Biochemist: A tyrosine on one target helix sits ringed by binder residues. The target is a putative bacterial glutathione S-transferase-related transmembrane protein, and its partner is an 88-residue minibinder.

The target sequence is: MNAAPDLNELAKRQLEVTRLINAPRALVFQAFTDAKMISNWWGPNGFRTTTYSKDVRPGGAWRFTMHGPDGTDFPNHILYTKVVPDERLEWDHGSKEGEVMFKAVVTFKDEGGKTRVTLQHTLPTVEAREQAAKYAIEGGTQTLARLEAHLASQGGRAEAGKGQRAP

The starting design is: MTAYEKIEKAMSEALKIKKKFENGEATLEELRTVYEELAVNWIVGDDEFDEEELEELEEEIKEKAEKMTPEEIIEEIDYIAFIVFNLF

This is the structural model for those sequences.
Amino acid sequence: MNAAPDLNELAKRQLEVTRLINAPRALVFQAFTDAKMISNWWGPNGFRTTTYSKDVRPGGAWRFTMHGPDGTDFPNHILYTKVVPDERLEWDHGSKEGEVMFKAVVTFKDEGGKTRVTLQHTLPTVEAREQAAKYAIEGGTQTLARLEAHLASQGGRAEAGKGQRAP
Amino acid sequence: MTAYEKIEKAMSEALKIKKKFENGEATLEELRTVYEELAVNWIVGDDEFDEEELEELEEEIKEKAEKMTPEEIIEEIDYIAFIVFNLF
């Protein structure tokens, strides 16, 4: 007799960061899926991204390099496993095709005309999650702040025009 | 310094030496040394280690590194770098 599936065991391997972004869901989703947009904001402070290809569909991939502030390059491969427009992305993430170092779920929830973005990453073991938690939350916090700054520079100008509809 | 800033510093040196090692311009001992410092920072993070705990950790990591192949050391350096910089 096996114990019931341990749903809390999965939670012990998960890390997440979340931010309420002052932009509508469709725009925030586009910021994750459009190759030009994501290349402008992805990564912690000081990182730059070069995208070689991006195909946002199940089985499609984002192939890119993150360039660190000291000149170090980090090749990245993301394989999309689920795409729900404006709501959810799931992917496998590693340094190269065929490698899965962690899995990601990104959700986009409308909250009063703004978007709650949650990035949840699942590490292969509880120990790996505990080690990553010591560092990765800071990086993820920076990444989502850069997303908001990127959209604010574009959405602020667009939001001003839209606000004139009401008397 | 935050844990992120400490690991970022140790990682910068480890990645530099790894590149040199891969090009035949650094020794295995140099690779082990930068890995050991990286691994200590990786495990410590923001946790509170007193001097005795830190010394024990450093000794354990040194003993581990002496038993690792260069390929295993490089794989761990790459894993840590990816988690620190590319997870989110």
């Amino acid at each position: 007799m096996n114990a019931a599936p341990d749903l809390n065991e999965l939670a012990k391997r998960q890390l997440e960061v979340t931010r309420l972004i002052n932009a509508p869901r469709a725009l925030v989703f586009q910021a994750f899926t459009d190759a030009k947009m994501i290349s402008n904001w992805w990564g912690p402070n000081g990182f730059r991204t070069t995208t070689y290809s991006k195909d946002v569909r199940p089985g499609g991939a984002w192939r890119f390099t993150m360039h660190g502030p000291d000149g170090t390059d980090f090749p990245n491969h993301i394989l999309y496993t689920k795409v729900v427009p404006d709501e959810r992305l799931e992917w496998d993430h590693g340094s190269k095709e065929g490698e899965v170092m962690f899995k990601a779920v990104v959700t986009f929830k409308d909250e009063g005309g703004k978007t709650r973005v949650t990035l949840q990453h699942t590490l292969p073991t509880v120990e790996a999650r505990e080690q990553a938690a010591k560092y990765a939350i800071e990086g993820g916090t920076q990444t989502l702040a850069r997303l908001e700054a990127h959209l604010a520079s574009q959405g602020g100008r667009a939001e001003a025009g839209k606000g004139q509809r009401a008397p | 310094m935050t844990a992120y800033e400490k690991i970022e510093k140790a990682m910068s040196e480890a990645l530099k030496i790894k590149k040199k090692f891969e090009n035949g311009e650094a020794t295995l001992e140099e690779l082990r040394t930068v890995y050991e410092e990286l691994a200590v920072n990786w495990i410590v993070g923001d946790d509170e280690f007193d001097e005795e705990e830190l010394e024990e950790l450093e000794e354990e990591i040194k003993e581990k590194a002496e038993k690792m192949t260069p390929e295993e050391i490089i794989e761990e350096i790459d894993y840590i770098a990816f988690i620190v910089f590319n997870l989110f």

Structural biologist: That tyrosine is Y135, and the binder's I7, N41, W42, G45 and V84 meet it. All structures and binding effects here come from computation rather than measurement. Each edit goes onto the template, meaning the best design so far.

Biochemist: If we swap in E8Q, does the binder hold onto the target any differently?

Structural biologist: Not really; the prediction is about the same. E8, in helix 1, only grazes the target's P69, and glutamine finds no lasting partner, so this charge seems to matter little. The template keeps E8.

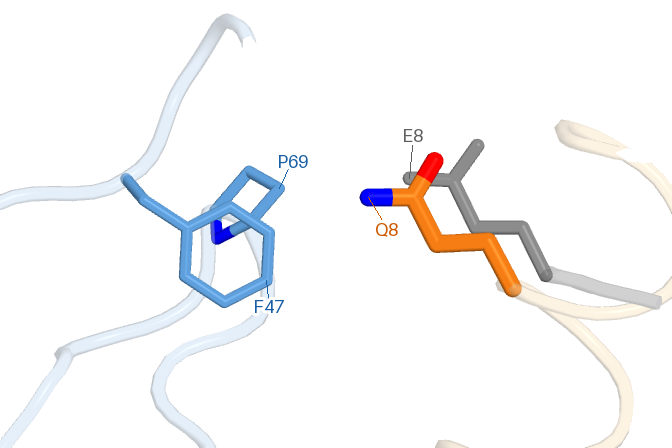
E8Q near target F47 and P69, with the old side chain gray, the new one orange and target residues blue. Each close-up shows one of several predicted models, with close polar atoms joined by dashes; the text counts only contacts that most of the models share.

Biochemist: Is E8N+F82P a stronger or weaker binder than the template?

Structural biologist: Far weaker, as predicted. F82, in helix 4, lies against the target's N76, H93, G94, S95, M101 and F102, whereas the edited binder cannot be placed reliably at all. Proline removes the ring and may disrupt the helix, though E8N could share the blame. Both edits are dropped.

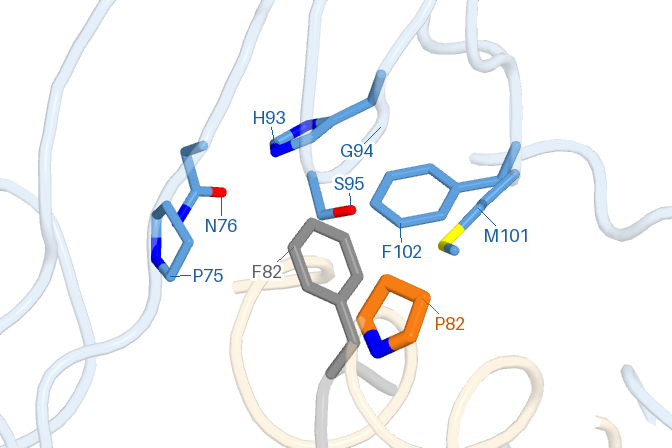
F82P beside target N76, H93, S95, M101 and F102.

Biochemist: What happens to binding with T2S+F88Q?

Structural biologist: It is predicted to go up. Neither residue at position 2 has a steady target contact. The terminal F88 touches target residues including L15, V17, L119 and H121; glutamine rests against the target's W42 instead, and backbone hydrogen bonds to target T143 and H121 disappear. Those contacts don't explain the gain, but both edits enter the template.

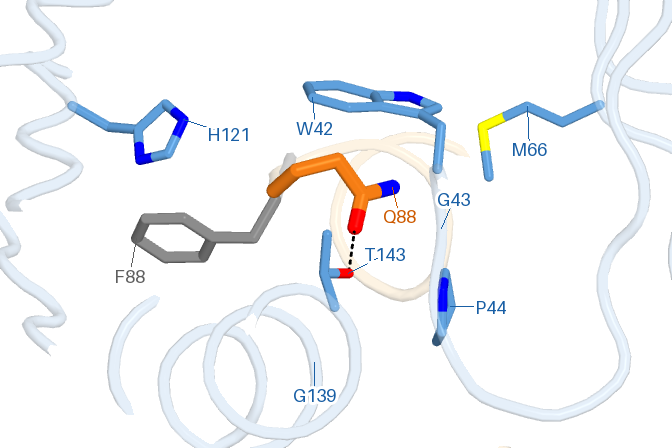
F88Q among target W42, H121 and T143.

Biochemist: Does F85N sacrifice binding strength?

Structural biologist: Yes, predicted strength falls. In helix 4, asparagine still reaches the target's F47 and F74, but a small polar amide probably matches those rings less well than phenylalanine does. The binder's neighbouring N86 also loses touch with target M66 and F74. F85 stays.

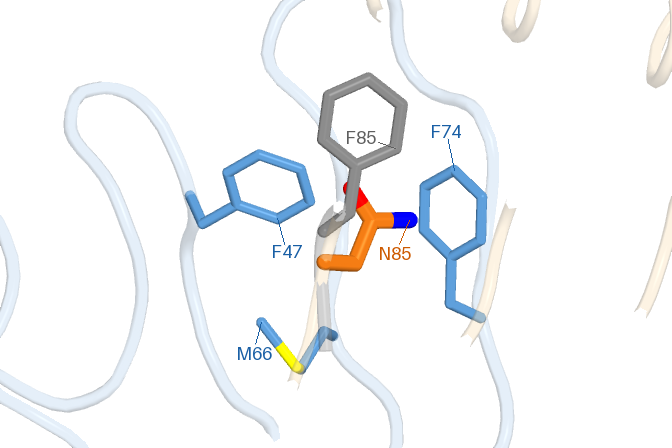
F85N beside target F47, M66 and F74.

Biochemist: Does L87V strengthen or weaken the complex?

Structural biologist: It weakens the modelled complex. In the binder's tail, valine meets the same target residues as leucine, F102, H121 and A136, while the binder's N86 parts from target F74. The shorter side chain may shift how the tail sits in this design. The template is unchanged.

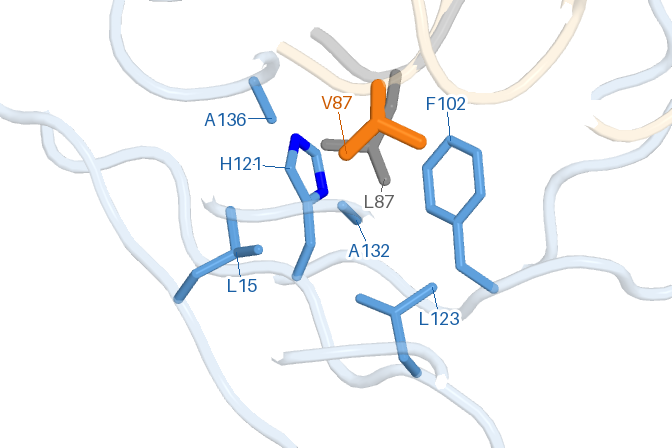
L87V against target F102, H121 and A136.

Biochemist: Does the A81G design still hold onto the target as well as before?

Structural biologist: Yes, and it is expected to hold even better. Alanine in helix 4 presses against the target's F74, which glycine scarcely reaches. Glycine usually costs a helix some stability, but removing the methyl may relieve crowding here. A81G is carried forward.

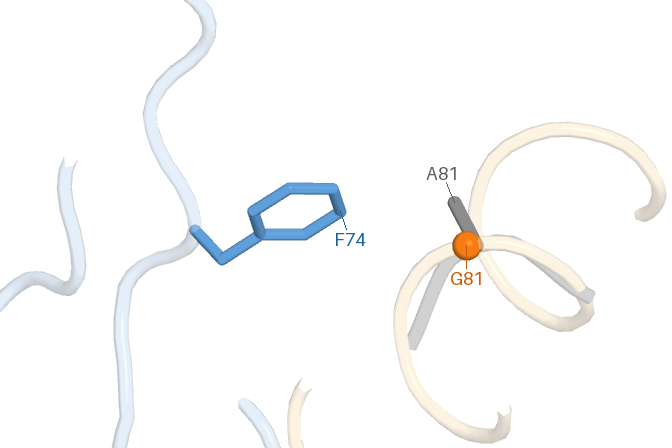
A81G next to target F74.

Biochemist: If we swap in A3M+V44T, does the hold change?

Structural biologist: Yes, the binder is predicted to lose some hold. Methionine lies against target Y135, which alanine only skims, while threonine gives up valine's faint contact with target K134. New contacts appear elsewhere, but the binder's W42 loses its backbone hydrogen bond to Y135, which may outweigh them. Neither edit is kept.

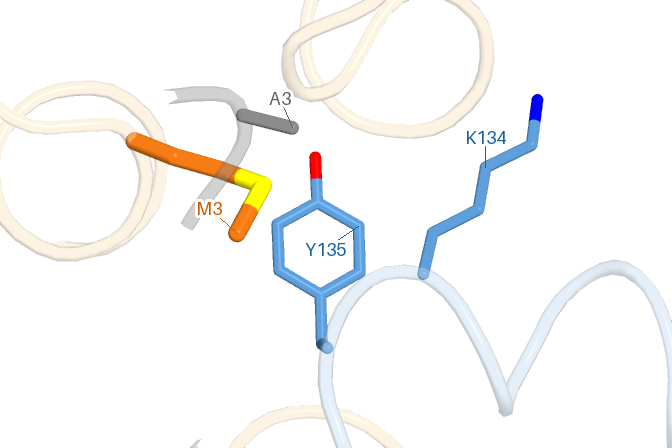
A3M near target K134 and Y135.

Biochemist: Is I7V stronger or weaker than the template?

Structural biologist: Weaker, by the computation. Both side chains reach from helix 1 to the target's Y135, but valine is a carbon smaller and probably covers the ring less fully. I7 remains.

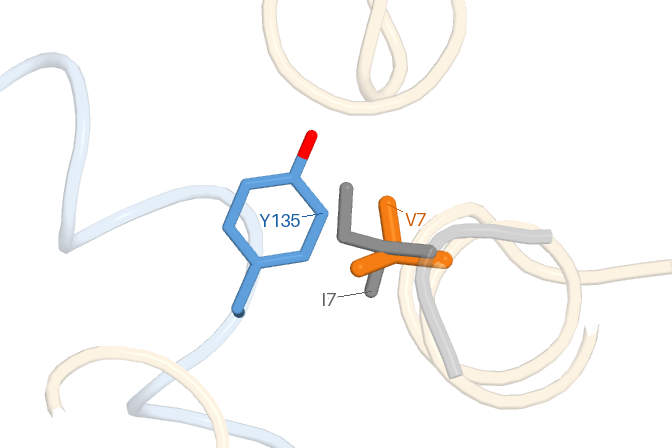
I7V beside target Y135.

Biochemist: What happens to binding with D47I+Q88E?

Structural biologist: It is expected to go down. The binder's loop residue D47 forms a salt bridge with target K134, which isoleucine hardly touches. At position 88, glutamate stays against target W42 and T143, leaves G43 and adds a hydrogen bond to that tryptophan. The lost salt bridge is a plausible cause, as is extra charge at the tail. The template takes neither edit.

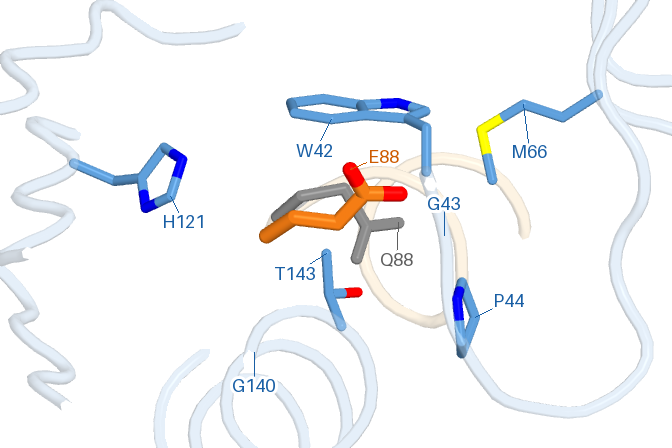
Q88E among target W42, G43 and T143.

Biochemist: Does Y4H sacrifice binding strength?

Structural biologist: Yes, a great deal of predicted strength. Y4, in helix 1, spans the target's Y135 and E138, while histidine retains only E138. A smaller, more polar ring seems a poor cover for this patch, so the edit is discarded.

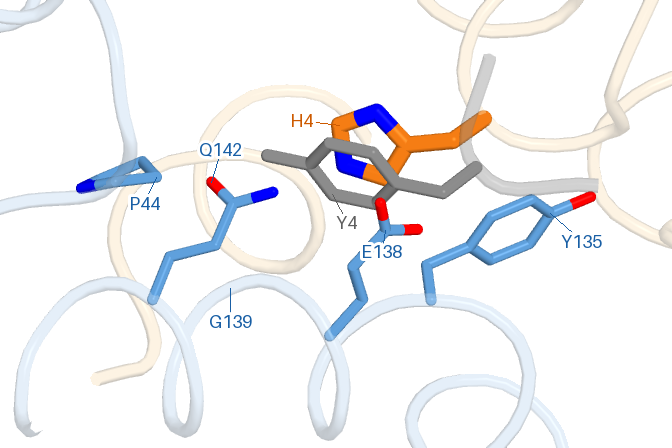
Y4H near target P44, Y135 and E138.

Biochemist: Does N41R+W42F strengthen or weaken the complex?

Structural biologist: It weakens the computed complex. These helix 2 positions keep their contacts with target Q131 and Y135, backbone hydrogen bonds included. Farther away, the binder's F82 loses target H93, and its I83 loses target F102. That suggests a shift in how helix 4 sits, attributable to either edit or both. The template stands.

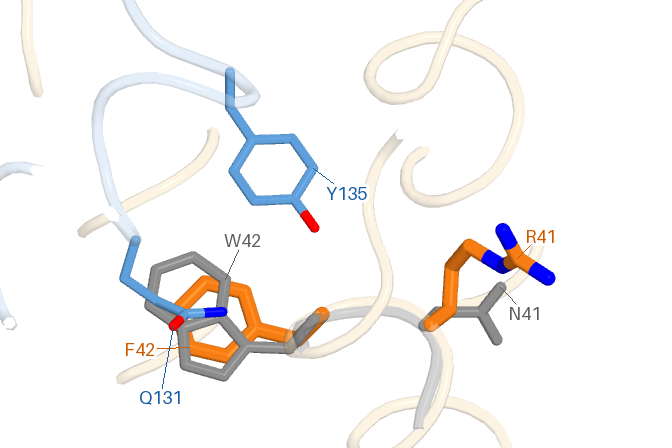
N41R+W42F beside target Q131 and Y135.

Biochemist: Does W42F+G81V still hold on as well as the template?

Structural biologist: No, its predicted hold is far poorer. Phenylalanine still lies along target Q131 and Y135 but lacks the backbone hydrogen bond to Q131. Valine meets target F74 more fully than glycine, while the binder's Y4, F82 and N86 shed contacts. Bulk at 81 may prop the interface apart, though W42F could contribute. Both are left out.

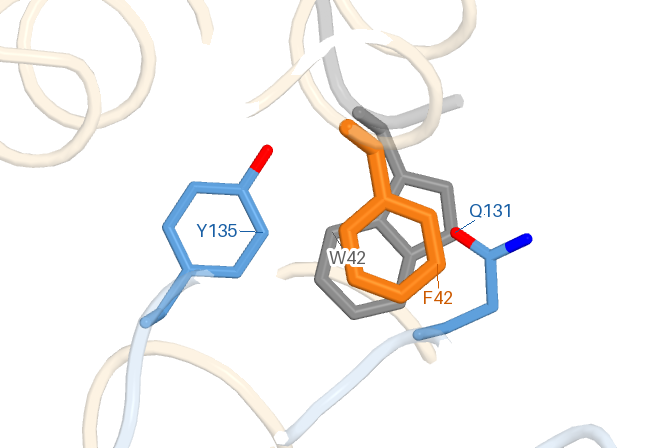
W42F against target Q131 and Y135.

Biochemist: If we swap in L15V+L87V, does the binder hold on any differently?

Structural biologist: Yes, it is predicted to hold on better. Binder position 15 still touches target T72, and 87 keeps target F102, H121 and L123 while leaving A136. The binder's K19 gains a hydrogen bond to the backbone of target G71, and its I83 and N86 switch to target M101 and F102, respectively. This rearrangement may help. L87V alone does worse on an earlier template, so context appears to matter, and neither edit gets sole credit. Both join the template.

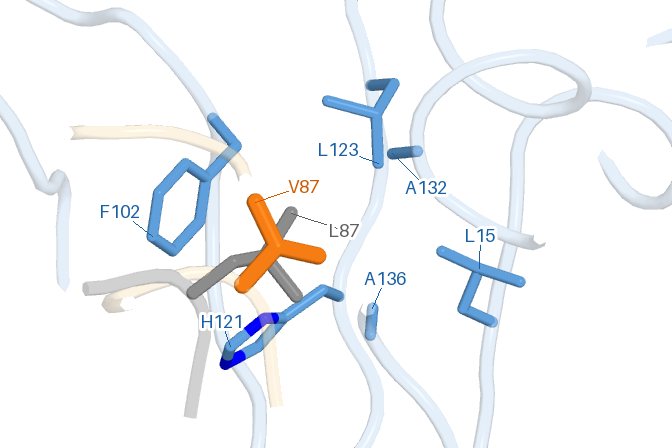
L87V among target F102, H121, L123 and A136.

Biochemist: Is V84Y a stronger or weaker binder?

Structural biologist: Much weaker in the prediction. Valine and tyrosine both contact the target's Y135 from helix 4, so the contacts alone don't explain it. The large ring may be hard to accommodate where compact valine fits. V84 stays.

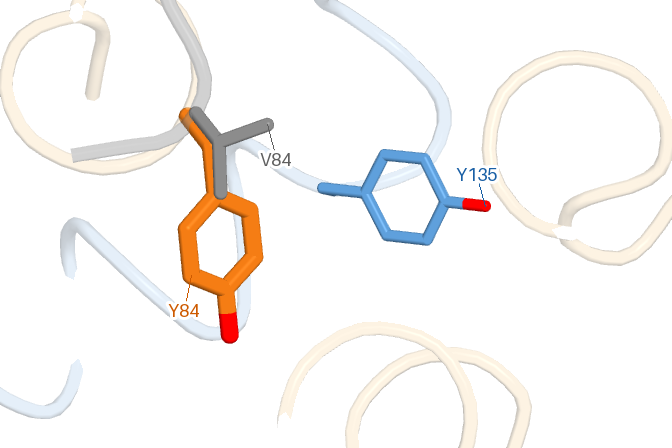
V84Y next to target Y135.

Biochemist: What happens to binding with G81I?

Structural biologist: Computed binding drops sharply. Isoleucine leans on target F74, which glycine only brushes, but the binder's K19 loses its hydrogen bond to target G71, and its I83 leaves target M101. This single edit supports the idea that position 81 has little room. Glycine is retained.

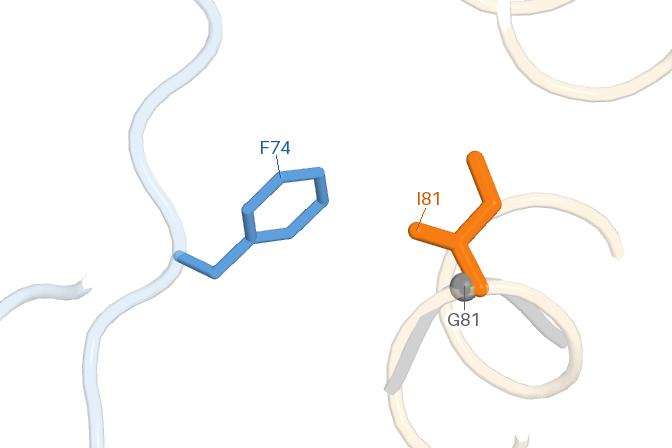
G81I beside target F74.

Biochemist: Does I7D sacrifice binding strength?

Structural biologist: Yes, the predicted loss is large. Aspartate stays against target Y135 and even adds a hydrogen bond, but burying a charge in place of isoleucine probably costs more than that repays. The salt bridge from binder D47 to target K134 also disappears. The template keeps I7.

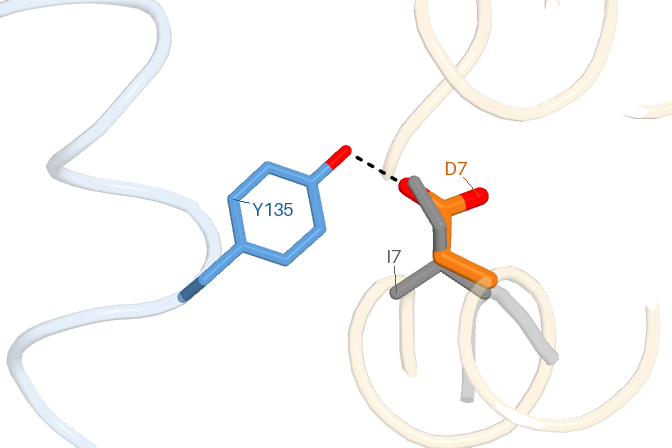
I7D against target Y135.

Biochemist: Does F82Q+V87I strengthen or weaken the complex?

Structural biologist: It greatly weakens the modelled complex. Glutamine keeps target S95 and M101 and hydrogen bonds to the backbone of P75, but loses N76, H93, G94 and F102. Isoleucine adds target A136, while the binder's Q88 comes away from target H121 and G140. Either the missing ring or the displaced tail could be responsible. Neither edit goes forward.

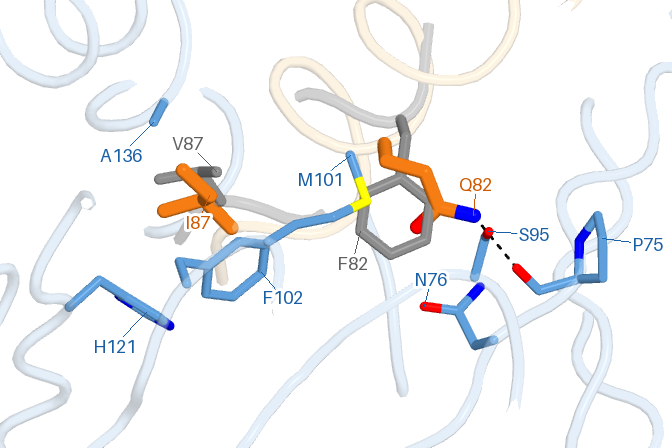
F82Q+V87I among target P75, M101, F102, H121 and A136.

Biochemist: Does Y4F still hold onto the target as well as before?

Structural biologist: Yes, and the prediction is better still. In this template, tyrosine touches target E138 and G139; phenylalanine keeps both and adds P44 and Y135. Without the hydroxyl, the ring can presumably settle closer to those nonpolar surfaces. Y4F enters the template.

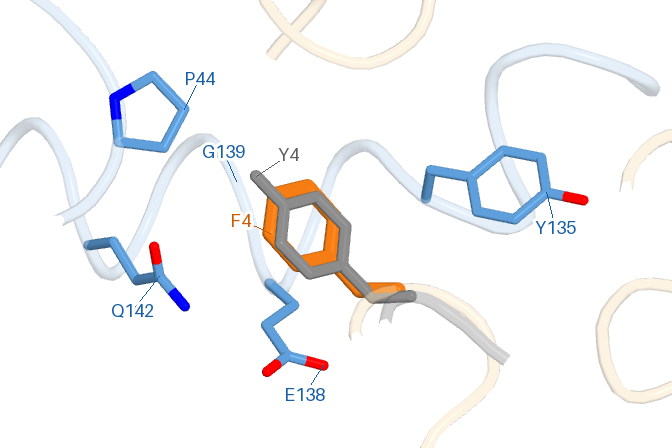
Y4F among target P44, Y135, E138 and G139.

Biochemist: Which design is best overall?

Structural biologist: The one carrying T2S+Y4F+L15V+A81G+L87V+F88Q. It is predicted to bind far better than the starting design, and its interface is modelled with confidence.

Its sequence is: MSAFEKIEKAMSEAVKIKKKFENGEATLEELRTVYEELAVNWIVGDDEFDEEELEELEEEIKEKAEKMTPEEIIEEIDYIGFIVFNVQ

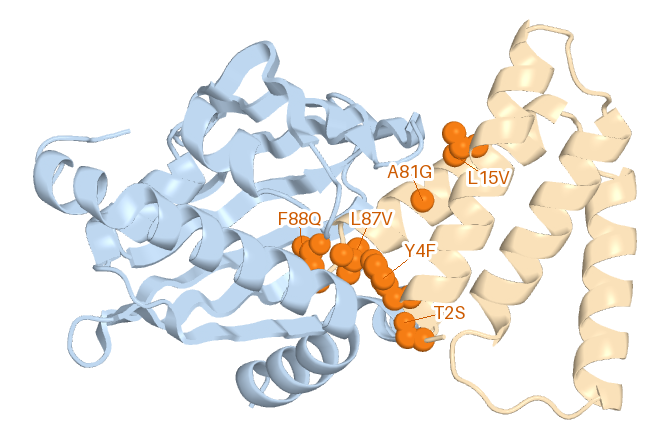
The whole final complex, with the target pale blue, the binder pale orange and side chains that differ from the start as orange spheres.

Biochemist: So what does this target want from a binder?

Structural biologist: The predictions favor a close, nonpolar fit around target Y135: phenylalanine at binder position 4, isoleucine at 7 and compact valine at 84. Alongside, the binder's N41 and W42 make backbone hydrogen bonds to Y135, and its D47 pairs with target K134, although their individual worth is not isolated.

Along helix 4, they favor aromatic rings at 82, facing target H93, M101 and F102, and at 85, facing target F47 and F74, with glycine at 81. The preferred tail has valine at 87, in company with valine at 15, and neutral glutamine at 88, though these preferences rest on paired edits.

They disfavor bulk at 81 or 84, a smaller or charged residue at 7, histidine at 4, and designs lacking the rings at 82 or 85. An added contact or hydrogen bond is not enough to improve predicted binding, since several designs gain one and still fare worse.